Mutations at the interface between a nanobody and YhbY

YhbY is a bacterial RNA-binding protein involved in ribosome assembly. The site considered here comprised its helical residues A30, T31, V33, H34, V37, K64, E67 and A68, with loop residues L28, T29 and K88. All structures and binding effects below were computed estimates and would require experimental confirmation.

Target sequence: MLTPKQRKYLEKEAHEMTPTAFIGKNGLTATVVHAVVENIDKNELIKVKIQKDAPVDKREAAQKIAEASGAEIVRIIGGTIILFKPLKENSRFPLP

Starting nanobody: EVQLVESGGGLVQAGGSLRLSCVASGITISNQALAWYRQPPGNERDWVATIGPDSIHYADSVKGRFTVSRDNAKNTLYLQMNSLEPEDTATYYCWDLFSSIWGQGTLVTVSS

Computed backbone of the complex, before any changes:
Amino acid sequence: MLTPKQRKYLEKEAHEMTPTAFIGKNGLTATVVHAVVENIDKNELIKVKIQKDAPVDKREAAQKIAEASGAEIVRIIGGTIILFKPLKENSRFPLP
Amino acid sequence: EVQLVESGGGLVQAGGSLRLSCVASGITISNQALAWYRQPPGNERDWVATIGPDSIHYADSVKGRFTVSRDNAKNTLYLQMNSLEPEDTATYYCWDLFSSIWGQGTLVTVSS
Repeated sequence: MLTPKQRKYLEKEAHEMTPTAFIGKNGLTATVVHAVVENIDKNELIKVKIQKDAPVDKREAAQKIAEASGAEIVRIIGGTIILFKPLKENSRFPLP
Repeated sequence: EVQLVESGGGLVQAGGSLRLSCVASGITISNQALAWYRQPPGNERDWVATIGPDSIHYADSVKGRFTVSRDNAKNTLYLQMNSLEPEDTATYYCWDLFSSIWGQGTLVTVSS
């Protein structure tokens, strides 16, 4: 569970990142889950973009992909979900 | 109510094979995205594979060794595990994307 200080740190680190995974008009699918899992396992901190016509509730979608990937939700802002899953060793994002 | 019940775990020697089953009730699995996960002892739960209506995806660590399938008549998801390694030792869970329901897990122990 991330503390408020840890969330602020991760939001700052994520500020300039571009999304690497997308939830489109087909909603949450097996392909989207795979993309999220692959991206977060490599990058630890990622943005997932919910497209305008995605037939999903943003909060539900964020909870499902976080659960599916073993990630923590850092923030949901606009159409963007910020997820964090640190590597067990040599994380690029040492939490304060 | 949705329930997922895993079975088929056990003790097997390295290089061996096991087939896990996940029997679903309260949902029809034929059109669902379902997944296998595993939790090694003392570690976090890791994604293993996902099966959807049109696609199947595998973690790199299991590609070529593990195969996901489903039997719609039995409402059952399978995980065929071949060429097992001690690192595959874990409790294996199935998960349904739509309902976000987890099974109770089945323990697989691979001895060297």

Numbering runs sequentially along each chain rather than by an antibody scheme. Initially, the nanobody's CDR1 and CDR2 loops lay against YhbY A30, its CDR3 loop met the region around K64 and E67, and its framework touched H34, V37, E67, A68 and K88. Every mutation was made in the nanobody, and each design was compared with its parent, the best design up to that point.

1. T to V at position 50 in CDR2, with S to K at position 100 in CDR3, was predicted to be a heavy loss for binding. In the parent, T50 rested against YhbY A30, while S100 only grazed K64 and E67. The variant could not be placed reliably on the target, so neither the missing hydroxyl at 50 nor the new charge at 100 could be singled out.

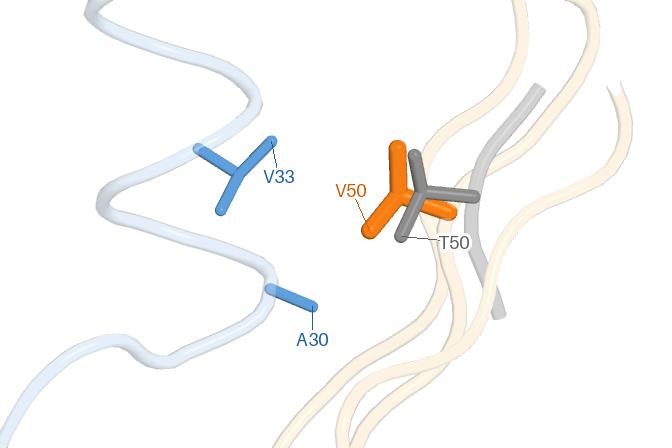
T to V at position 50 beside YhbY A30 and V33, with the old side chain gray, the new one orange and target residues blue. Only one of the repeated predictions is pictured each time, with dashes for its possible hydrogen bonds; the text counts only contacts that most of the models share.

2. Against the parent, the variant with D to E at position 54 in CDR2 was predicted to bind tighter. Neither acidic side chain made a lasting contact with YhbY, so the contacts did not explain the gain. E54 was carried forward.

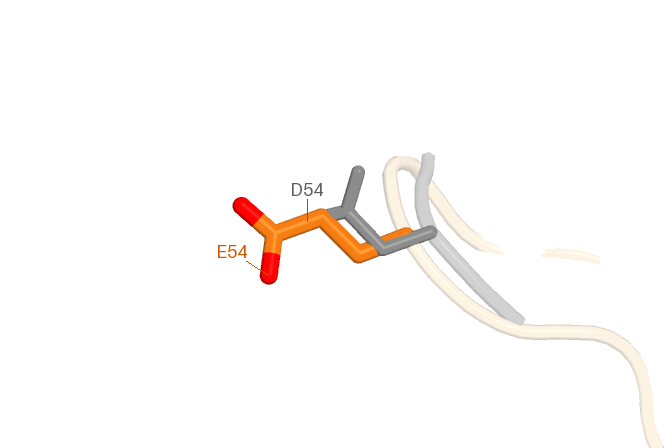
D to E at position 54, with no target residue near enough to be drawn.

3. The model indicated that H to N at position 57 in CDR2, with W to Y at position 95 in CDR3, greatly weakened the interface. H57 had lain against YhbY A30, T31 and H34 and hydrogen-bonded to T31, while W95 had covered E67 and A68. No dependable pose emerged. Both replacements were smaller and may have left these surfaces poorly covered.

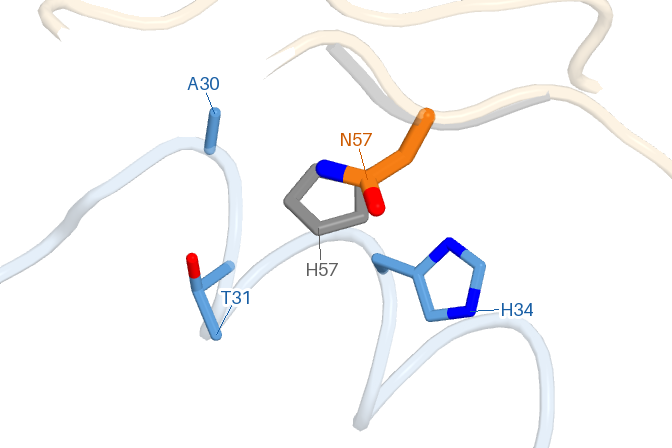
H to N at position 57, overlaid on the parent's pose, with YhbY A30, T31 and H34.

4. H to K at position 57 alone counted as a large predicted loss. The complex again had no reliable arrangement, suggesting that a flexible, charged chain substituted poorly for a ring that both packed against the helix and bonded to YhbY T31.

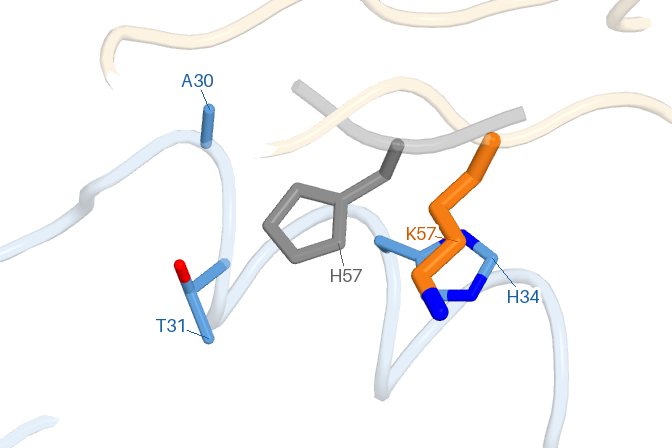
H to K at position 57, with YhbY A30, T31 and H34.

5. With W to V at position 95 and F to Q at position 98, both in CDR3, the variant was expected to bind far more weakly than the parent. W95 had packed on YhbY E67 and A68, and the backbone of F98 had bonded to K64. The variant's placement was uncertain, and the loss of either aromatic ring could have been responsible.

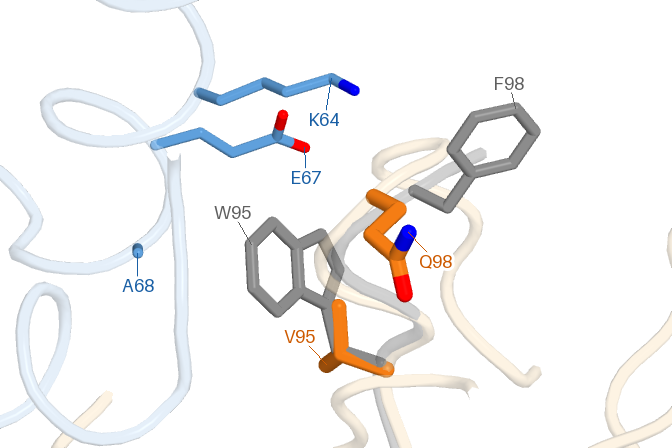
W to V at position 95 and F to Q at position 98, overlaid on the parent's pose, with YhbY K64, E67 and A68.

6. In the model, A to V at position 33 in CDR1, with S to R at position 100, strengthened the interface. Where alanine had only brushed YhbY A30, the bulkier valine packed on T29 and A30. R100 reached farther than serine, lying along Q63 and K64, hydrogen-bonding to Q63 and forming a salt bridge with E67. The pose shifted, and nanobody L97 lost its packing on T29. Both mutations entered the parent, their contributions unresolved.

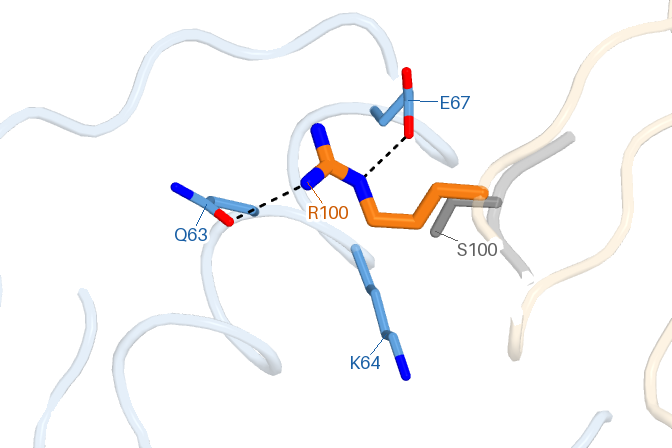
S to R at position 100, with YhbY Q63, K64 and E67.

7. F to W at position 98, with R back to S at position 100, was a predicted gain for binding. W98 kept the backbone hydrogen bond to YhbY K64. S100 gave up the arginine's packing, its bond to Q63 and its salt bridge with E67, and bonded to K64 instead. The salt bridge thus appeared dispensable, although the contacts did not show which mutation helped. Both were retained.

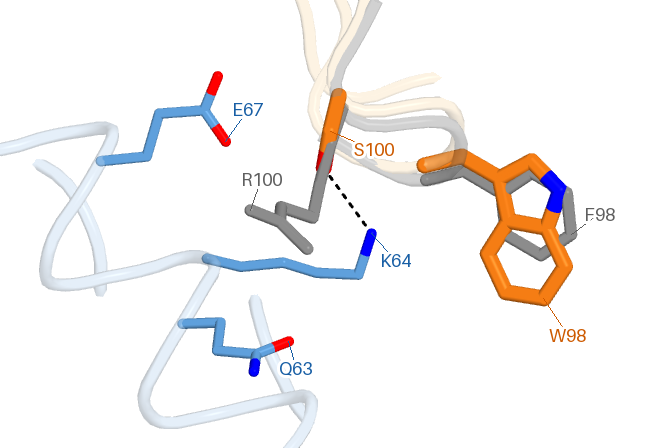
R to S at position 100 and F to W at position 98, with YhbY Q63, K64 and E67.

8. The variant with H to K at position 57 and W to Y at position 98 was predicted to bind much more weakly than its parent. K57 retained only packing on YhbY H34, losing the histidine's hydrogen bonds to T31 and H34, while Y98 preserved the backbone bond to K64. As the pose shifted, nanobody L97 gained contact with target V33, but T50 left A30 and V33, and framework N43 lost its bond to K88.

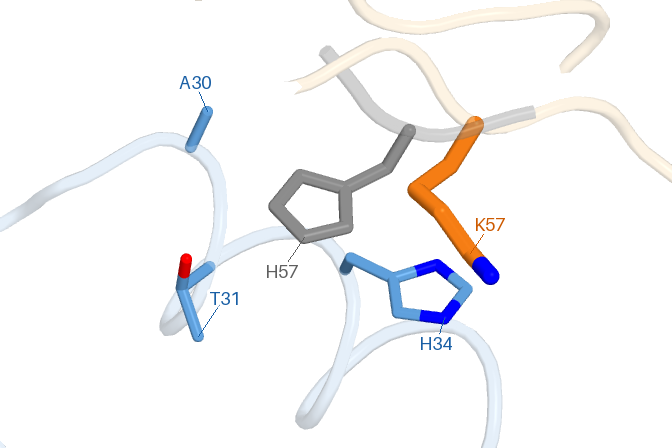
H to K at position 57, with YhbY A30, T31 and H34.

9. According to the model, E to D at position 54, with H to K at position 57, weakened the interface. In this parent E54 bonded to the backbone of YhbY A30, a contact the shorter aspartate did not keep. K57 packed on A30, T31 and H34 but made no hydrogen bonds to them. Nanobody S55 also lost its bond to T31, and T50 its contact with target V33.

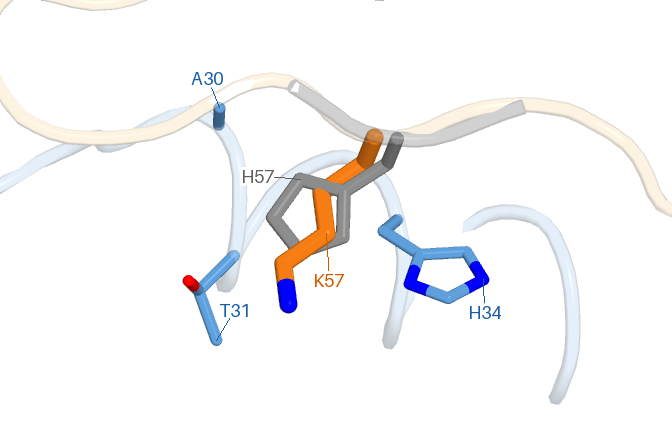
H to K at position 57, shown against YhbY A30, T31 and H34.

10. H to K at position 57, made alone in the current parent, was a predicted loss. Lysine preserved the packing on YhbY A30, T31 and H34, but the hydrogen bonds from position 57 and from nanobody S55 disappeared. Covering this patch therefore seemed insufficient without the polar contacts. The loss was smaller than in design 8, implying that Y98 had added to that penalty.

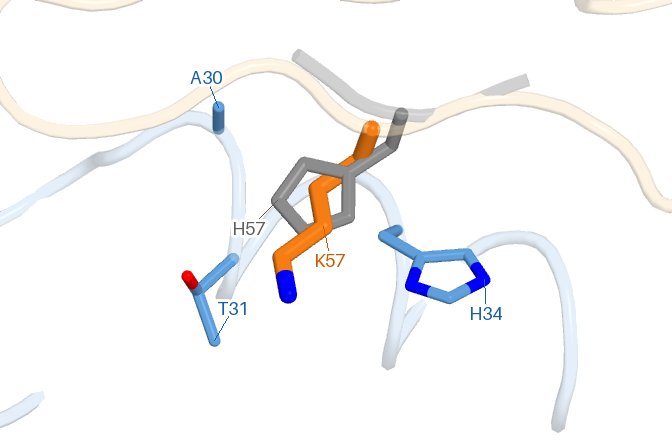
H to K at position 57 next to YhbY A30, T31 and H34.

11. With only E to D at position 54, variant and parent were predicted to bind about equally. The bond to the YhbY A30 backbone vanished without evident cost, which pointed to K57 as the liability in design 9. The benefit of glutamate in design 2 apparently depended on context. The parent kept E54.

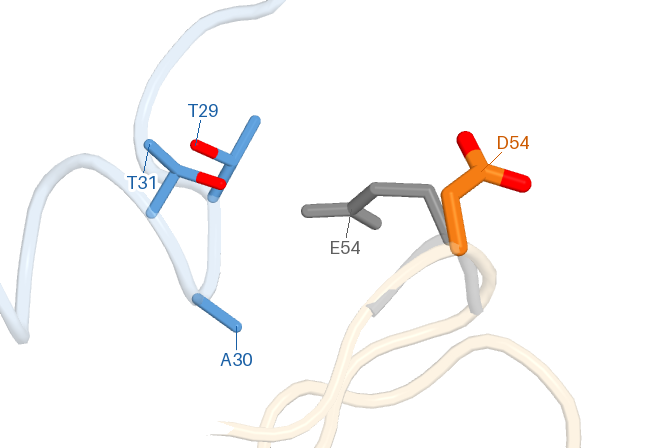
E to D at position 54, with YhbY T29, A30 and T31.

12. The model had I to N at position 51 in CDR2, with W to M at position 98, weakening the interface severely. I51 had only skimmed YhbY A30, and N51 made no stable contact. M98 retained the backbone bond to K64, while nanobody T50 lost its packing on target V33. These modest changes hardly explained the outcome, although either replacement might have removed support for its own loop.

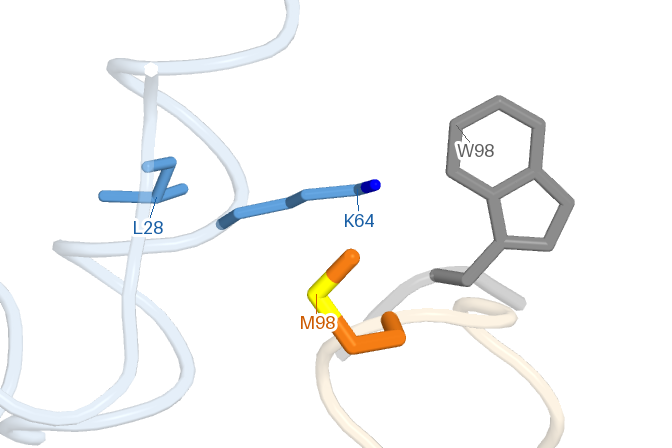
W to M at position 98, with YhbY L28 and K64.

13. G to D at position 52, with S to A at position 55, both in CDR2, came out as a predicted gain. Glycine had scarcely reached YhbY A30, whereas D52 packed against it and hydrogen-bonded to its backbone, a suitable role for a short carboxylate. A55 surrendered the serine's bond to T31 and only lightly touched A30 and T31. The new contact may have outweighed the lost one, but the mutations were not separated. Both were carried forward.

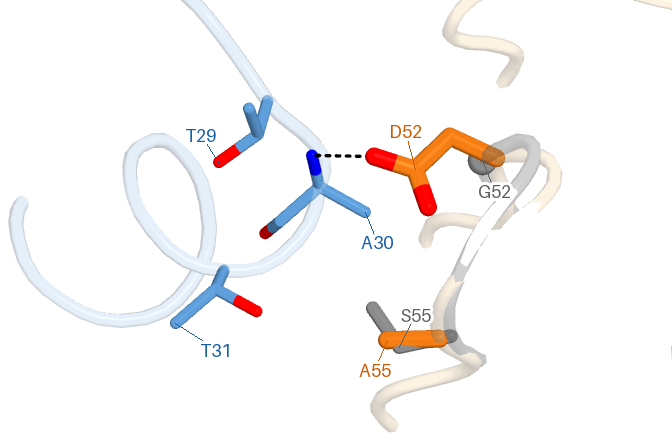
G to D at position 52 and S to A at position 55, with YhbY T29, A30 and T31.

14. Relative to the parent, the variant with Y to R at position 58 in CDR2 and L to I at position 97 in CDR3 was expected to bind more weakly. R58 lost the tyrosine's marginal contact with YhbY H34. I97, like leucine, packed on L28 and K64 and kept the backbone bond to K64, but nanobody S100 lost a bond to E67. Branching nearer the backbone may have disturbed CDR3, although R58 could equally have mattered.

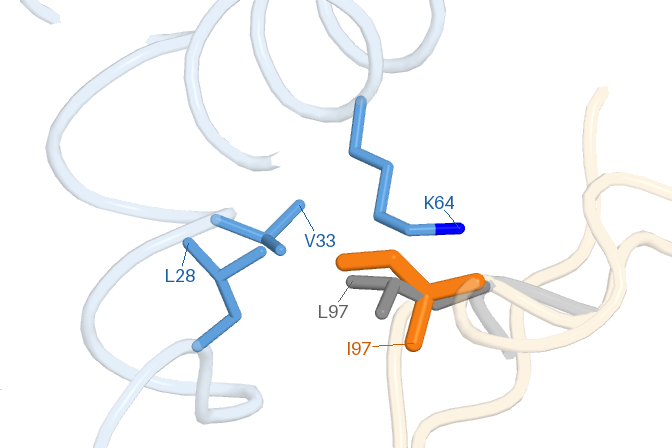
L to I at position 97, with YhbY L28, V33 and K64.

15. In the model, V to Y at position 33, with Y to V at position 58, sharply weakened the interface. Y33 extended the valine's packing on YhbY T29 to A30 and target V33, while V58 made no steady contact. Meanwhile nanobody T50 lost target V33, and H57 its bond to H34. The large ring may have crowded out existing contacts, though the loss of Y58 was a possible cause too.

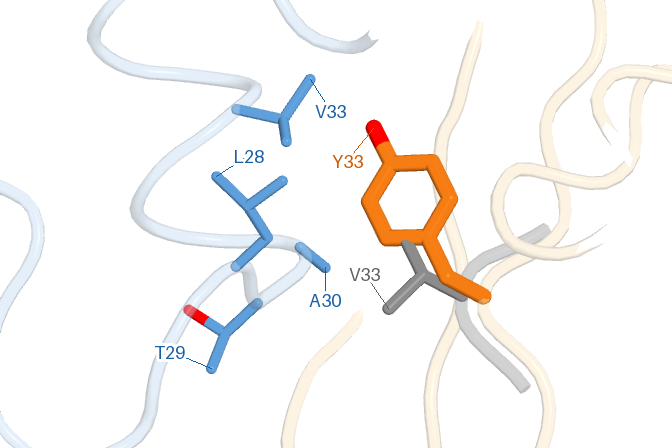
V to Y at position 33, with YhbY L28, T29, A30 and V33.

16. V to Q at position 33, with H to R at position 57, was a large predicted loss. Longer polar chains replaced the valine on YhbY T29 and the histidine on A30, T31 and H34, and no trustworthy pose was obtained. This agreed with the other replacements of H57, without excluding a penalty from Q33.

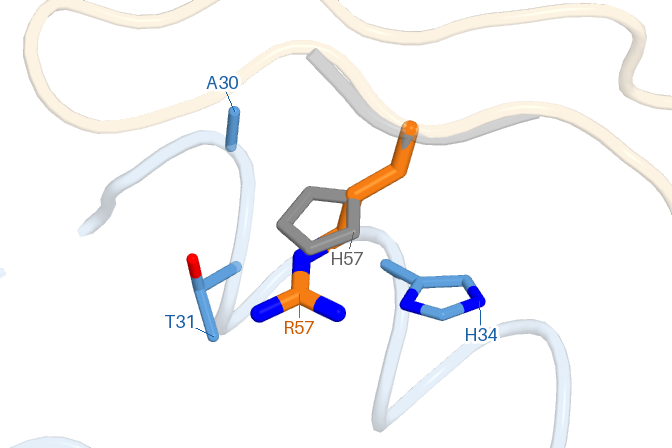
H to R at position 57, overlaid on the parent's pose, with YhbY A30, T31 and H34.

Design 13 was the best overall, with a confidently modelled interface and far better predicted binding than the starting nanobody. It differed from the start by V33, D52, E54, A55 and W98.

Final nanobody: EVQLVESGGGLVQAGGSLRLSCVASGITISNQVLAWYRQPPGNERDWVATIDPEAIHYADSVKGRFTVSRDNAKNTLYLQMNSLEPEDTATYYCWDLWSSIWGQGTLVTVSS

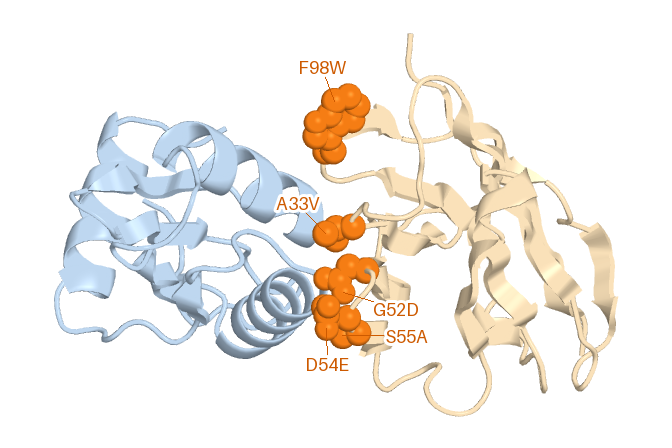
The final complex, with YhbY pale blue, the nanobody pale orange and side chains that differ from the start as orange spheres.

Taken together, the predictions favored compact side chains around YhbY T29 to H34. The clearest preference was for nanobody H57, whose ring packed there while bonding to T31 and H34. Nearby, the best design used a small hydrophobic valine at 33, threonine at 50 and a short acid at 52. Around YhbY L28, K64, E67 and A68, the predictions favored a CDR3 with W95 and L97 for packing, tryptophan at 98 and a small hydrogen-bonding serine at 100, although these were only varied in pairs. The unmutated framework completed the interface, with W47 on target H34 and V37, Y37 on A68, W102 on E67, and N43 and E44 at K88.

The predictions argued most directly against lysine at nanobody position 57. On the weaker evidence of paired mutations, they also disfavored other replacements there, large or polar residues at 33, smaller residues at 95 or 98, and changes to T50, I51, Y58 or L97.